# Editing a minibinder against TRAF4

The starting design was a helical minibinder of 90 residues, and it had no reliable predicted position on its target, TNF receptor-associated factor 4 (TRAF4). Nothing was measured in a lab: every structure and outcome here was computed.

Target sequence: EPGPASLGTWPPLSPLLSPQCPKVSLGRHLEENTKLHLGLMGALVARQRQELVDLRREVEELAVGSEGVLIWKIADYGRKLQEARLRSNYESFSPPFYTHRYGYRLQVSVFLNGNGSGEGSHLSVYIRVLPGQYDNLLEWPFAYRVTFSLLDQSDPSLSKPQHITETFLPDPAWKNFQKPGTRRTSLDESLLGFGYPKFISHEDIKKRNYVRDNAVFIKASVEIPPKIIS

Starting binder: MAEELEEILRNFIDIIKKVKKKDIYEGQLELRLNIASKYLSPEDIERLKKKGYAFIDAVASGKLPEEEFERQADALIELLREAVERAKRR

Computed backbone of the complex, before any changes:
């Protein structure tokens, strides 16, 4: 009925030139090959997407300096503070960061309207250990000194910036800084932060330019032991 | 659930044993009570809060003997256990 390749819109498949059947048979071969190629492309795309995720994580780890420092800009401060005042226990989280190449994965959080004894009157700041890609290479518990700072954005013509700073050394007995497991309890996984519920009062934050251009900067630093090469 | 809540509260107790800043104790207690509030009655949360703050005040005084510390820590844990039992009955 239909003649051989009468429409000719598809080239014959080289090395498999077999005109044994009508165009319907050739069309079925092309359709089946197309479905196979689409399936293979789908698998390739999925693999490439995973590789991009992995590469992005590696780039982020390389971008973390050897100093163990996060500087976190909290933009739109006024609106976020007002949201925090309207909601109980409103916590904001920093991007996760690594202390150094192949180091610990950490995350900072703040309650702009305070938590605990500081609720309603202070900014609270906390840090926690997250599961990290290199945890099996590290010593546990996490035991490096942590320093939080709220950066003073005052005009450099002033004599000296006056950052608000608090420092603590994790205690080995605290479960907060134990090696993260692969499974969490059924409880809320946000619970194990450690920090300062009264980091700075709302009254004191207004006394200097800690807020500028509707943003604040929270700095977290981890004391990394010096490298000894001699 | 009950074992996990107890573990979280024991972690608080370990922290206040070592840290010498009262507002830090309060923050750590409140974080844990916020989680427990998902499972326990508001009345039991308030009881735990009052007991926990009293414990914090005693520790912060610097005059709490080790035996009394452990007694108060055990009392706080027992209060949690009672709250969990009440929550199991609705």
């Amino acid at each position: 009925e239909p003649g051989p390749a009468s429409l000719g819109t598809w080239p014959p498949l080289s090395p498999l030139l077999s005109p044994q059947c009508p165009k319907v048979s050739l069309g079925r071969h092309l359709e089946e090959n197309t479905k196979l190629h689409l399936g293979l492309m789908g698998a390739l795309v999925a693999r490439q997407r995973q590789e991009l995720v992995d590469l992005r994580r590696e780039v982020e780890e390389l971008a973390v300096g050897s100093e163990g420092v996060l500087i976190w800009k909290i933009a739109d401060y006024g609106r976020k503070l007002q949201e925090a005042r309207l909601r109980s226990n409103y916590e904001s989280f920093s991007p996760p960061f690594y202390t150094h190449r192949y180091g610990y994965r950490l995350q900072v959080s703040v309650f702009l309207n305070g938590n605990g004894s500081g609720e309603g009157s202070h900014l609270s700041v906390y840090i926690r250990v997250l599961p990290g890609q290199y945890d099996n290479l590290l010593e546990w518990p996490f035991a490096y000194r942590v320093t939080f700072s709220l950066l003073d954005q005052s005009d450099p013509s002033l004599s000296k910036p006056q950052h608000i700073t608090e420092t603590f050394l994790p205690d080995p007995a605290w479960k907060n800084f134990q090696k993260p497991g692969t499974r969490r309890t059924s409880l809320d996984e946000s619970l194990l932060g450690f920090g300062y519920p009264k980091f700075i009062s709302h009254e004191d934050i207004k006394k200097r330019n800690y807020v500028r251009d509707n943003a604040v900067f929270i700095k977290a630093s981890v004391e990394i032991p010096p490298k000894i090469i001699s | 659930m009950a074992e996990e809540l107890e573990e979280i509260l024991r972690n608080f107790i370990d922290i206040i044993k070592k840290v010498k800043k009262k507002d830090i104790y309060e923050g750590q207690l409140e974080l844990r009570l916020n989680i427990a509030s998902k499972y326990l009655s508001p009345e039991d949360i308030e009881r735990l809060k009052k007991k926990g703050y009293a414990f914090i005040d005693a520790v912060a005084s610097g005059k709490l003997p080790e035996e009394e510390f452990e007694r108060q820590a055990d009392a706080l844990i027992e209060l949690l256990r009672e709250a969990v039992e009440r929550a199991k009955r609705r």

Each variant was made from the best design so far, the incumbent, and compared with it. Only an improvement was carried forward.

## Helix 2 and the loop before it

The first edit was E to M at position 26, in binder helix 2. The takeaway was that predicted binding deteriorated. A flexible hydrophobic side chain replaced an acid, but neither version docked reliably, so no contact explained the difference.

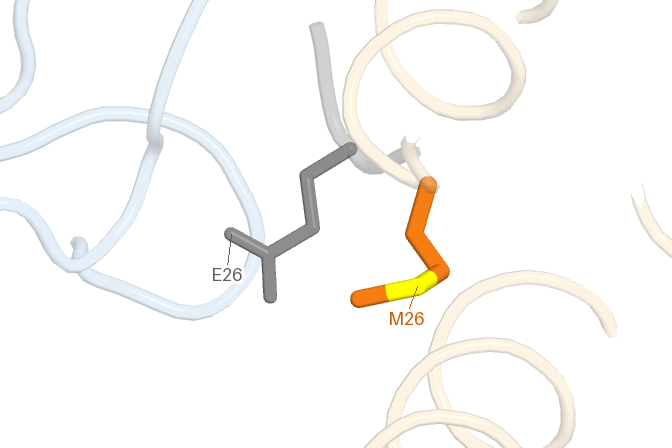
E to M at position 26, with the old side chain gray and the new one orange; target residues, blue in these close-ups, are too distant to appear. Throughout, dashed lines are the polar contacts of just the one model drawn; the text goes by what most predictions agree on, which may be fewer bonds.

D to R at position 23, in the same helix, was expected to weaken the complex. Reversing the charge left the binder's placement uncertain.

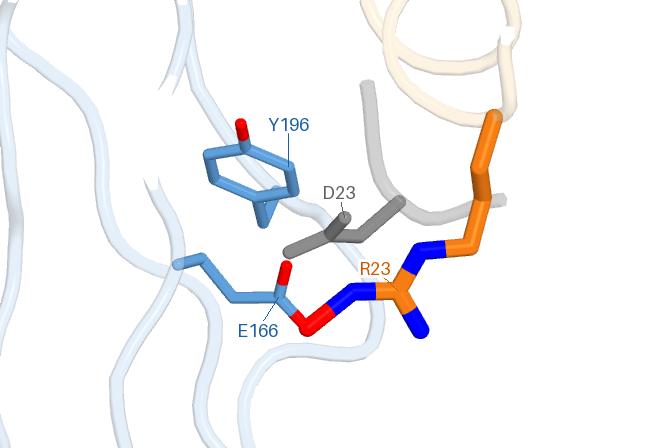
D to R at position 23, with target E166 and Y196.

For V to I at position 19, in the preceding loop, the predicted change in binding was a decrease. The edit added one methylene group, and there was still no dependable interface to interpret.

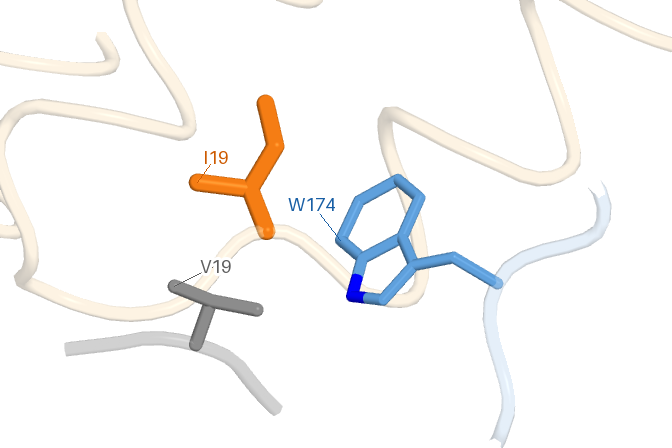
V to I at position 19, with target W174.

Our model estimated that E to A at position 26 diminished binding. Again no pose settled. Both replacements for this glutamate, one long and one short, had now fared worse.

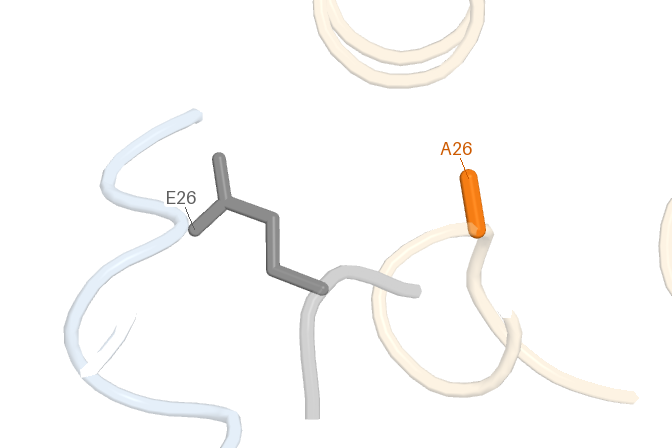
E to A at position 26, with no target residue near enough to draw.

Three helix 2 edits were evaluated together: G to S at position 27, E to Y at position 30 and L to Q at position 31. The computed call was unfavorable. With no trustworthy pose, their effects could not be separated, and the starting design remained the incumbent.

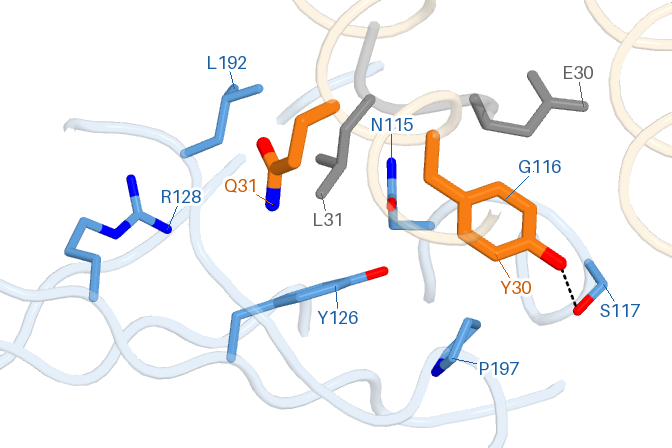
E to Y at position 30 and L to Q at position 31, with target residues including G116, Y126 and L192.

## The faces of helices 1 and 2

The next variant combined D to N at position 14, in helix 1, with G to S at position 27 and I to L at position 35, in helix 2. Here predicted binding improved greatly, and all three edits were carried forward.

A definite pose emerged. Binder N14 lay against target A173 and hydrogen-bonded to its backbone, L35 rested on target L192, and S27 grazed target N115, Y126 and P197. Unlike aspartate, asparagine can donate a hydrogen bond, and serine favors a helix more than glycine does. Either might have helped, but no edit was tested alone, and S27 had also appeared in the previous, poorer variant.

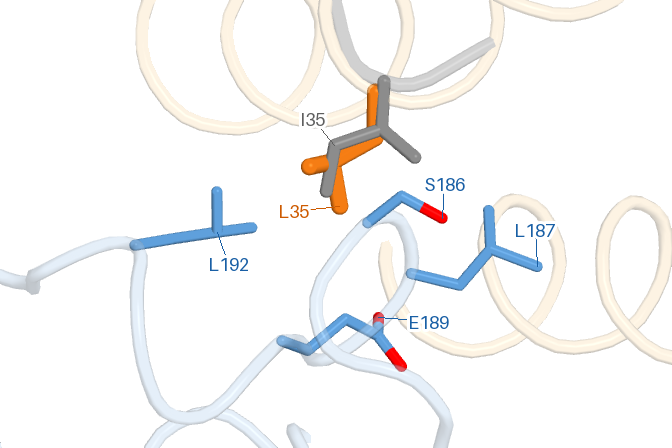
I to L at position 35, with target S186, L187, E189 and L192.

Together, L to K at position 5, E to W at position 7 and K to N at position 38 were expected to weaken the complex severely. The pose became uncertain again. In the incumbent, L5 had brushed target L187, K38 had brushed target S186, and E7 had formed a salt bridge with target R183. Losing that charge pair, or putting lysine beside a leucine, may have contributed.

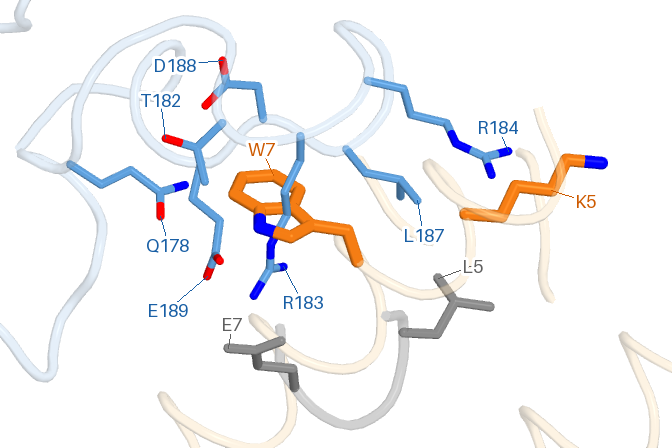
E to W at position 7 and L to K at position 5, with target residues including R183, R184 and L187.

With N to W at position 11 and K to Q at position 18, predicted binding showed a large decrease. No reliable pose remained. Binder N11 had lain against target K175 and hydrogen-bonded to E189, while K18 had paired with target D171 and leaned on W174. A bulky ring and a neutral amide probably suited these charged surroundings poorly, though either could have been responsible.

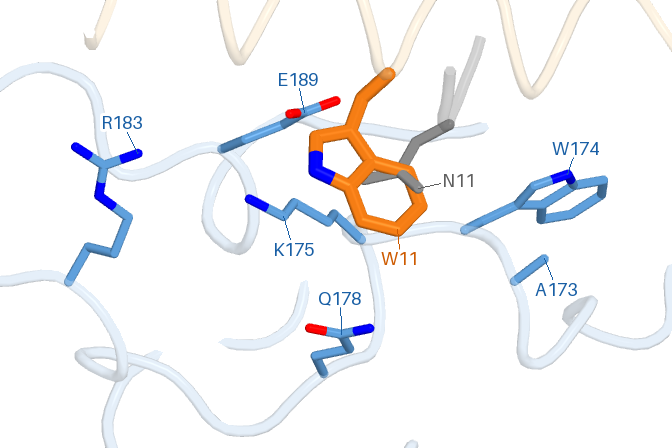
N to W at position 11, with target residues including W174, K175 and E189.

Our model estimated that I to V at position 8, paired with L to D at position 35, sharply diminished binding. The binder again lost its defined placement. I8 had touched target L187 and E189, and L35 had covered target L192. Valine offered less surface, and a charge against leucine was plausibly costly.

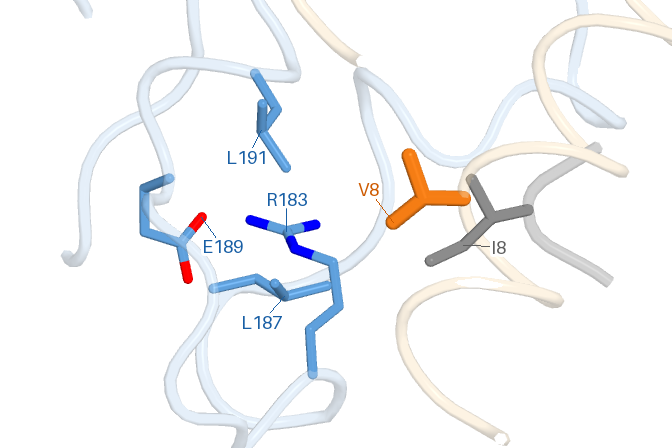
I to V at position 8, with target R183, L187, E189 and L191.

L to K at position 31 and L to F at position 35 were evaluated as a pair, and the computed call was roughly neutral. The incumbent stayed. Both leucines had rested on target L192. K31 kept that contact, added target Y126 and hydrogen-bonded to the L192 backbone, showing how lysine can pack with its stem and bond with its tip. F35 lay on target L187 instead, while binder M1 and E4 left that residue. Gains and losses may have canceled.

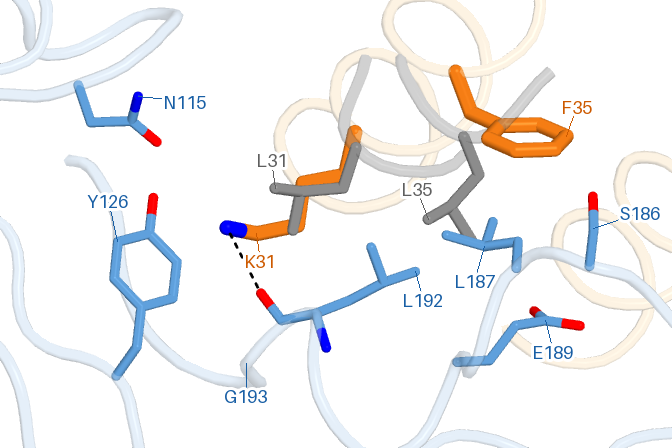
L to K at position 31 and L to F at position 35, with target residues including Y126, L187 and L192.

## The connecting loop and the outer helices

Next came K to N at position 21 in the loop, A to G at position 54 in helix 3, and A to R at position 87 in helix 4. The takeaway was that predicted binding deteriorated badly.

K21 had formed a salt bridge with target E166, whereas the shorter, neutral asparagine held no lasting contact. Binder N14 also left target A173. Positions 54 and 87 had no stable hold on the target before or after. The lost bridge was a likely cause, although glycine could also have loosened helix 3.

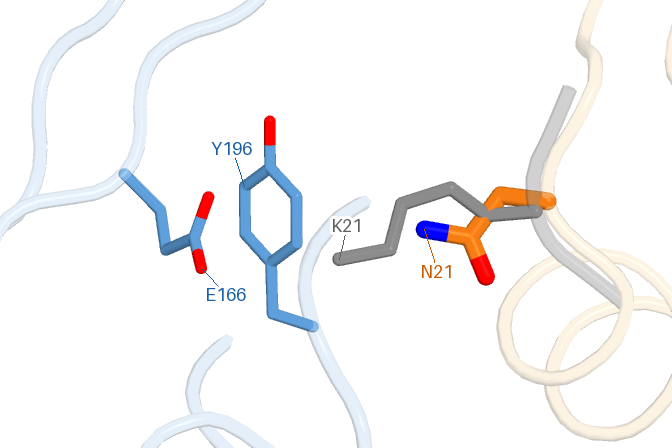
K to N at position 21, with target E166 and Y196.

## Helices 1 and 2 beside the target's loops

I to Q at position 8, with S to A at position 27, was expected to weaken the complex substantially. Q8 hydrogen-bonded to the backbone of target L187 but gave up isoleucine's packing on that residue. A27 sat more closely on target Y126 and P197. Elsewhere, the E7 bridge to target R183 and the N14 bond to target A173 disappeared. The new contacts apparently did not repay these losses.

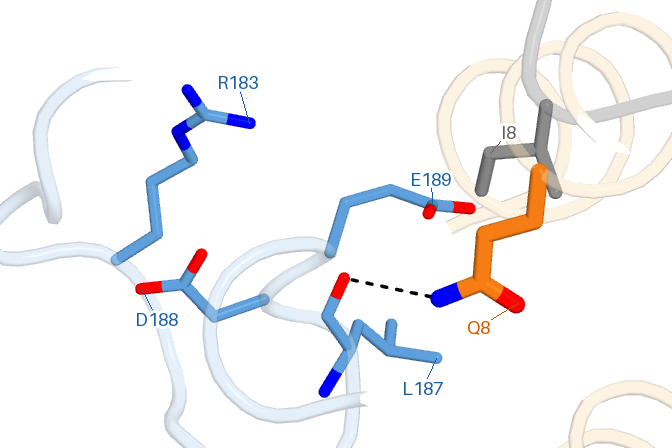
I to Q at position 8, with target R183, L187, D188 and E189.

For I to W at position 8 alone, the predicted change was a decrease. Tryptophan kept the contacts with target L187 and E189 and added a hydrogen bond to the L187 backbone, and binder E30 settled against target G116. However, E7 lost its bridge to target R183 and N14 left A173. In this pose, the larger ring may have disturbed the rest of helix 1.

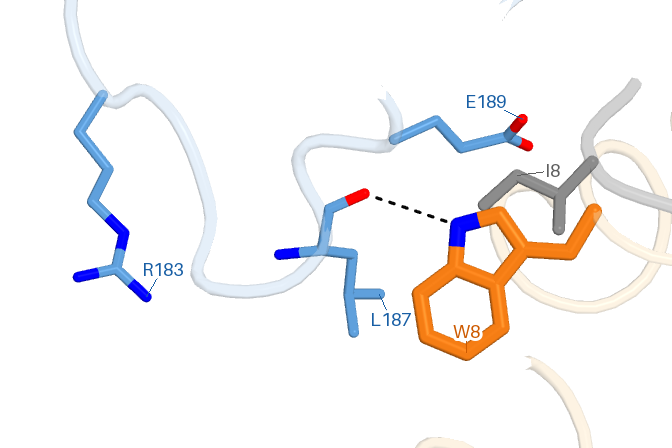
I to W at position 8, with target R183, L187 and E189.

Our model estimated that E to D at position 7 diminished binding. Glutamate had paired with target R183, and aspartate paired with both R183 and K175. Yet binder E4 lost its bridge to target R184, and N14 and R32 lost hydrogen bonds to the backbones of target A173 and W174. The shorter acid may have made its extra pairing at their expense.

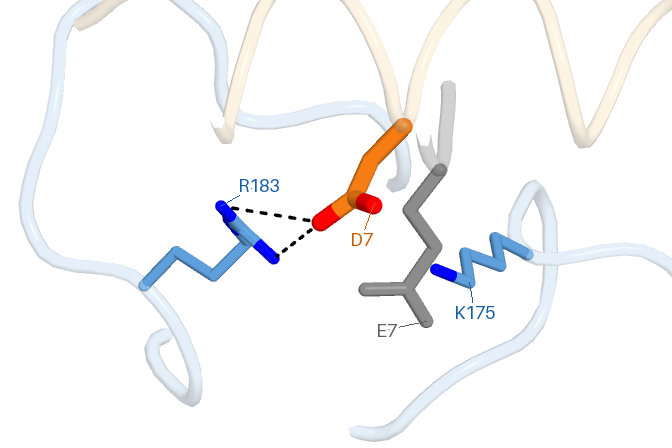
E to D at position 7, with target K175 and R183.

L to H at position 31 was evaluated next, and the computed call was unfavorable. Histidine retained leucine's contact with target L192 and reached Y126, but lacked the backbone bond that lysine had made. The same three interactions of binder E4, N14 and R32 were lost, which perhaps outweighed the added packing.

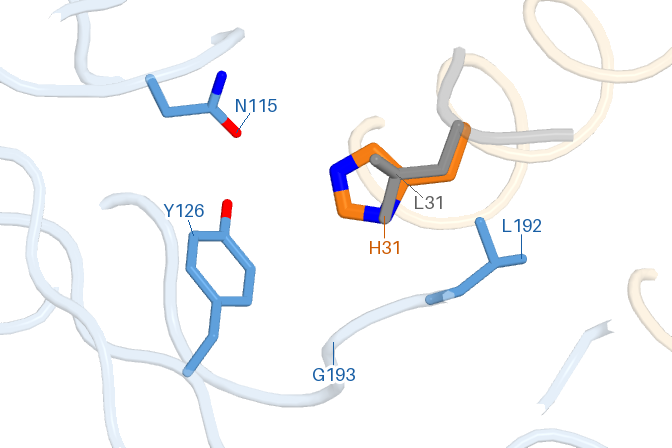
L to H at position 31, with target N115, Y126, L192 and G193.

The following variant combined I to W at position 8 with E to Q at position 30. Predicted binding improved, making it the incumbent.

The pose shifted. Where I8 had touched target L187 and E189, W8 lay against L187, D188 and L191 and hydrogen-bonded to the S186 backbone. Q30 rested on target G116, which E30 had only skimmed. Binder E7 switched from target R183 to K175, and N11 from target E189 to N176. Since W8 alone had hurt, Q30 made the difference in its presence, perhaps because removing the charge permitted a placement that accommodated the ring. Q30 was never tested alone.

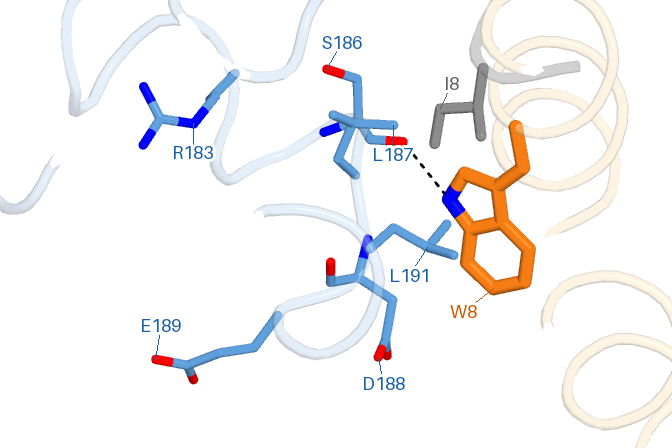
I to W at position 8, with target residues including S186, L187, D188 and L191.

L to I at position 35 was expected to strengthen the complex, and it was kept. In the shifted pose, leucine had touched target D188 and L191, and isoleucine added L187. Binder E4 and W8 gained contacts with target T185, and S27 hydrogen-bonded to the backbone of target S117. The edit restored the starting residue, suggesting that the best shape here depended on the pose.

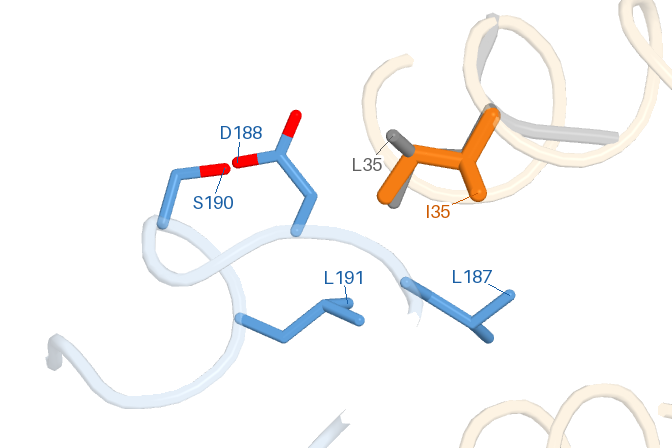
L to I at position 35, with target L187, D188, S190 and L191.

## What TRAF4 wants from a binder

That last variant was the best overall, with a confidently modelled interface and far better predicted binding than the start. It differed from the start at W8, N14, S27 and Q30.

Final binder: MAEELEEWLRNFINIIKKVKKKDIYESQLQLRLNIASKYLSPEDIERLKKKGYAFIDAVASGKLPEEEFERQADALIELLREAVERAKRR

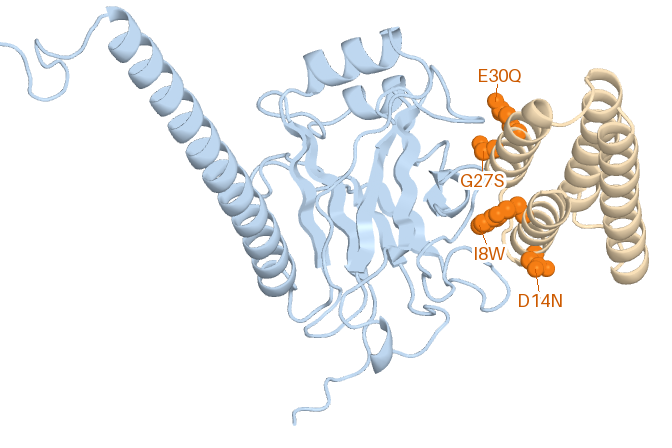
The final complex, with the target pale blue, the binder pale orange and the side chains that differ from the start as orange spheres.

The predictions favor hydrophobic cover for two target patches. Binder L5, W8, L31, I35 and Y39 gathered around L187, L191 and L192, with W8 favored only alongside the neutral Q30. Binder I15, V19 and I24 covered the aromatic patch of W174, F194 and Y196, although these positions were little explored.

Around those patches, the predictions favor matched charges: binder E7 for target K175, K18 for D171 and K21 for E166. They also favor hydrogen-bonding side chains at E4 for target T185 and S186, N11 for K175 and N176, and S27 for S117. Binder N14 reached target W174 through its own backbone.

The computed results discourage aspartate at position 7 and histidine at 31. Less certainly, since these edits came in groups, they discourage removing the charges at 7, 18 or 21, adding bulk at 11, or placing an acid at 35. Above all, they favor judging the whole interface, because an extra local contact often came with losses elsewhere.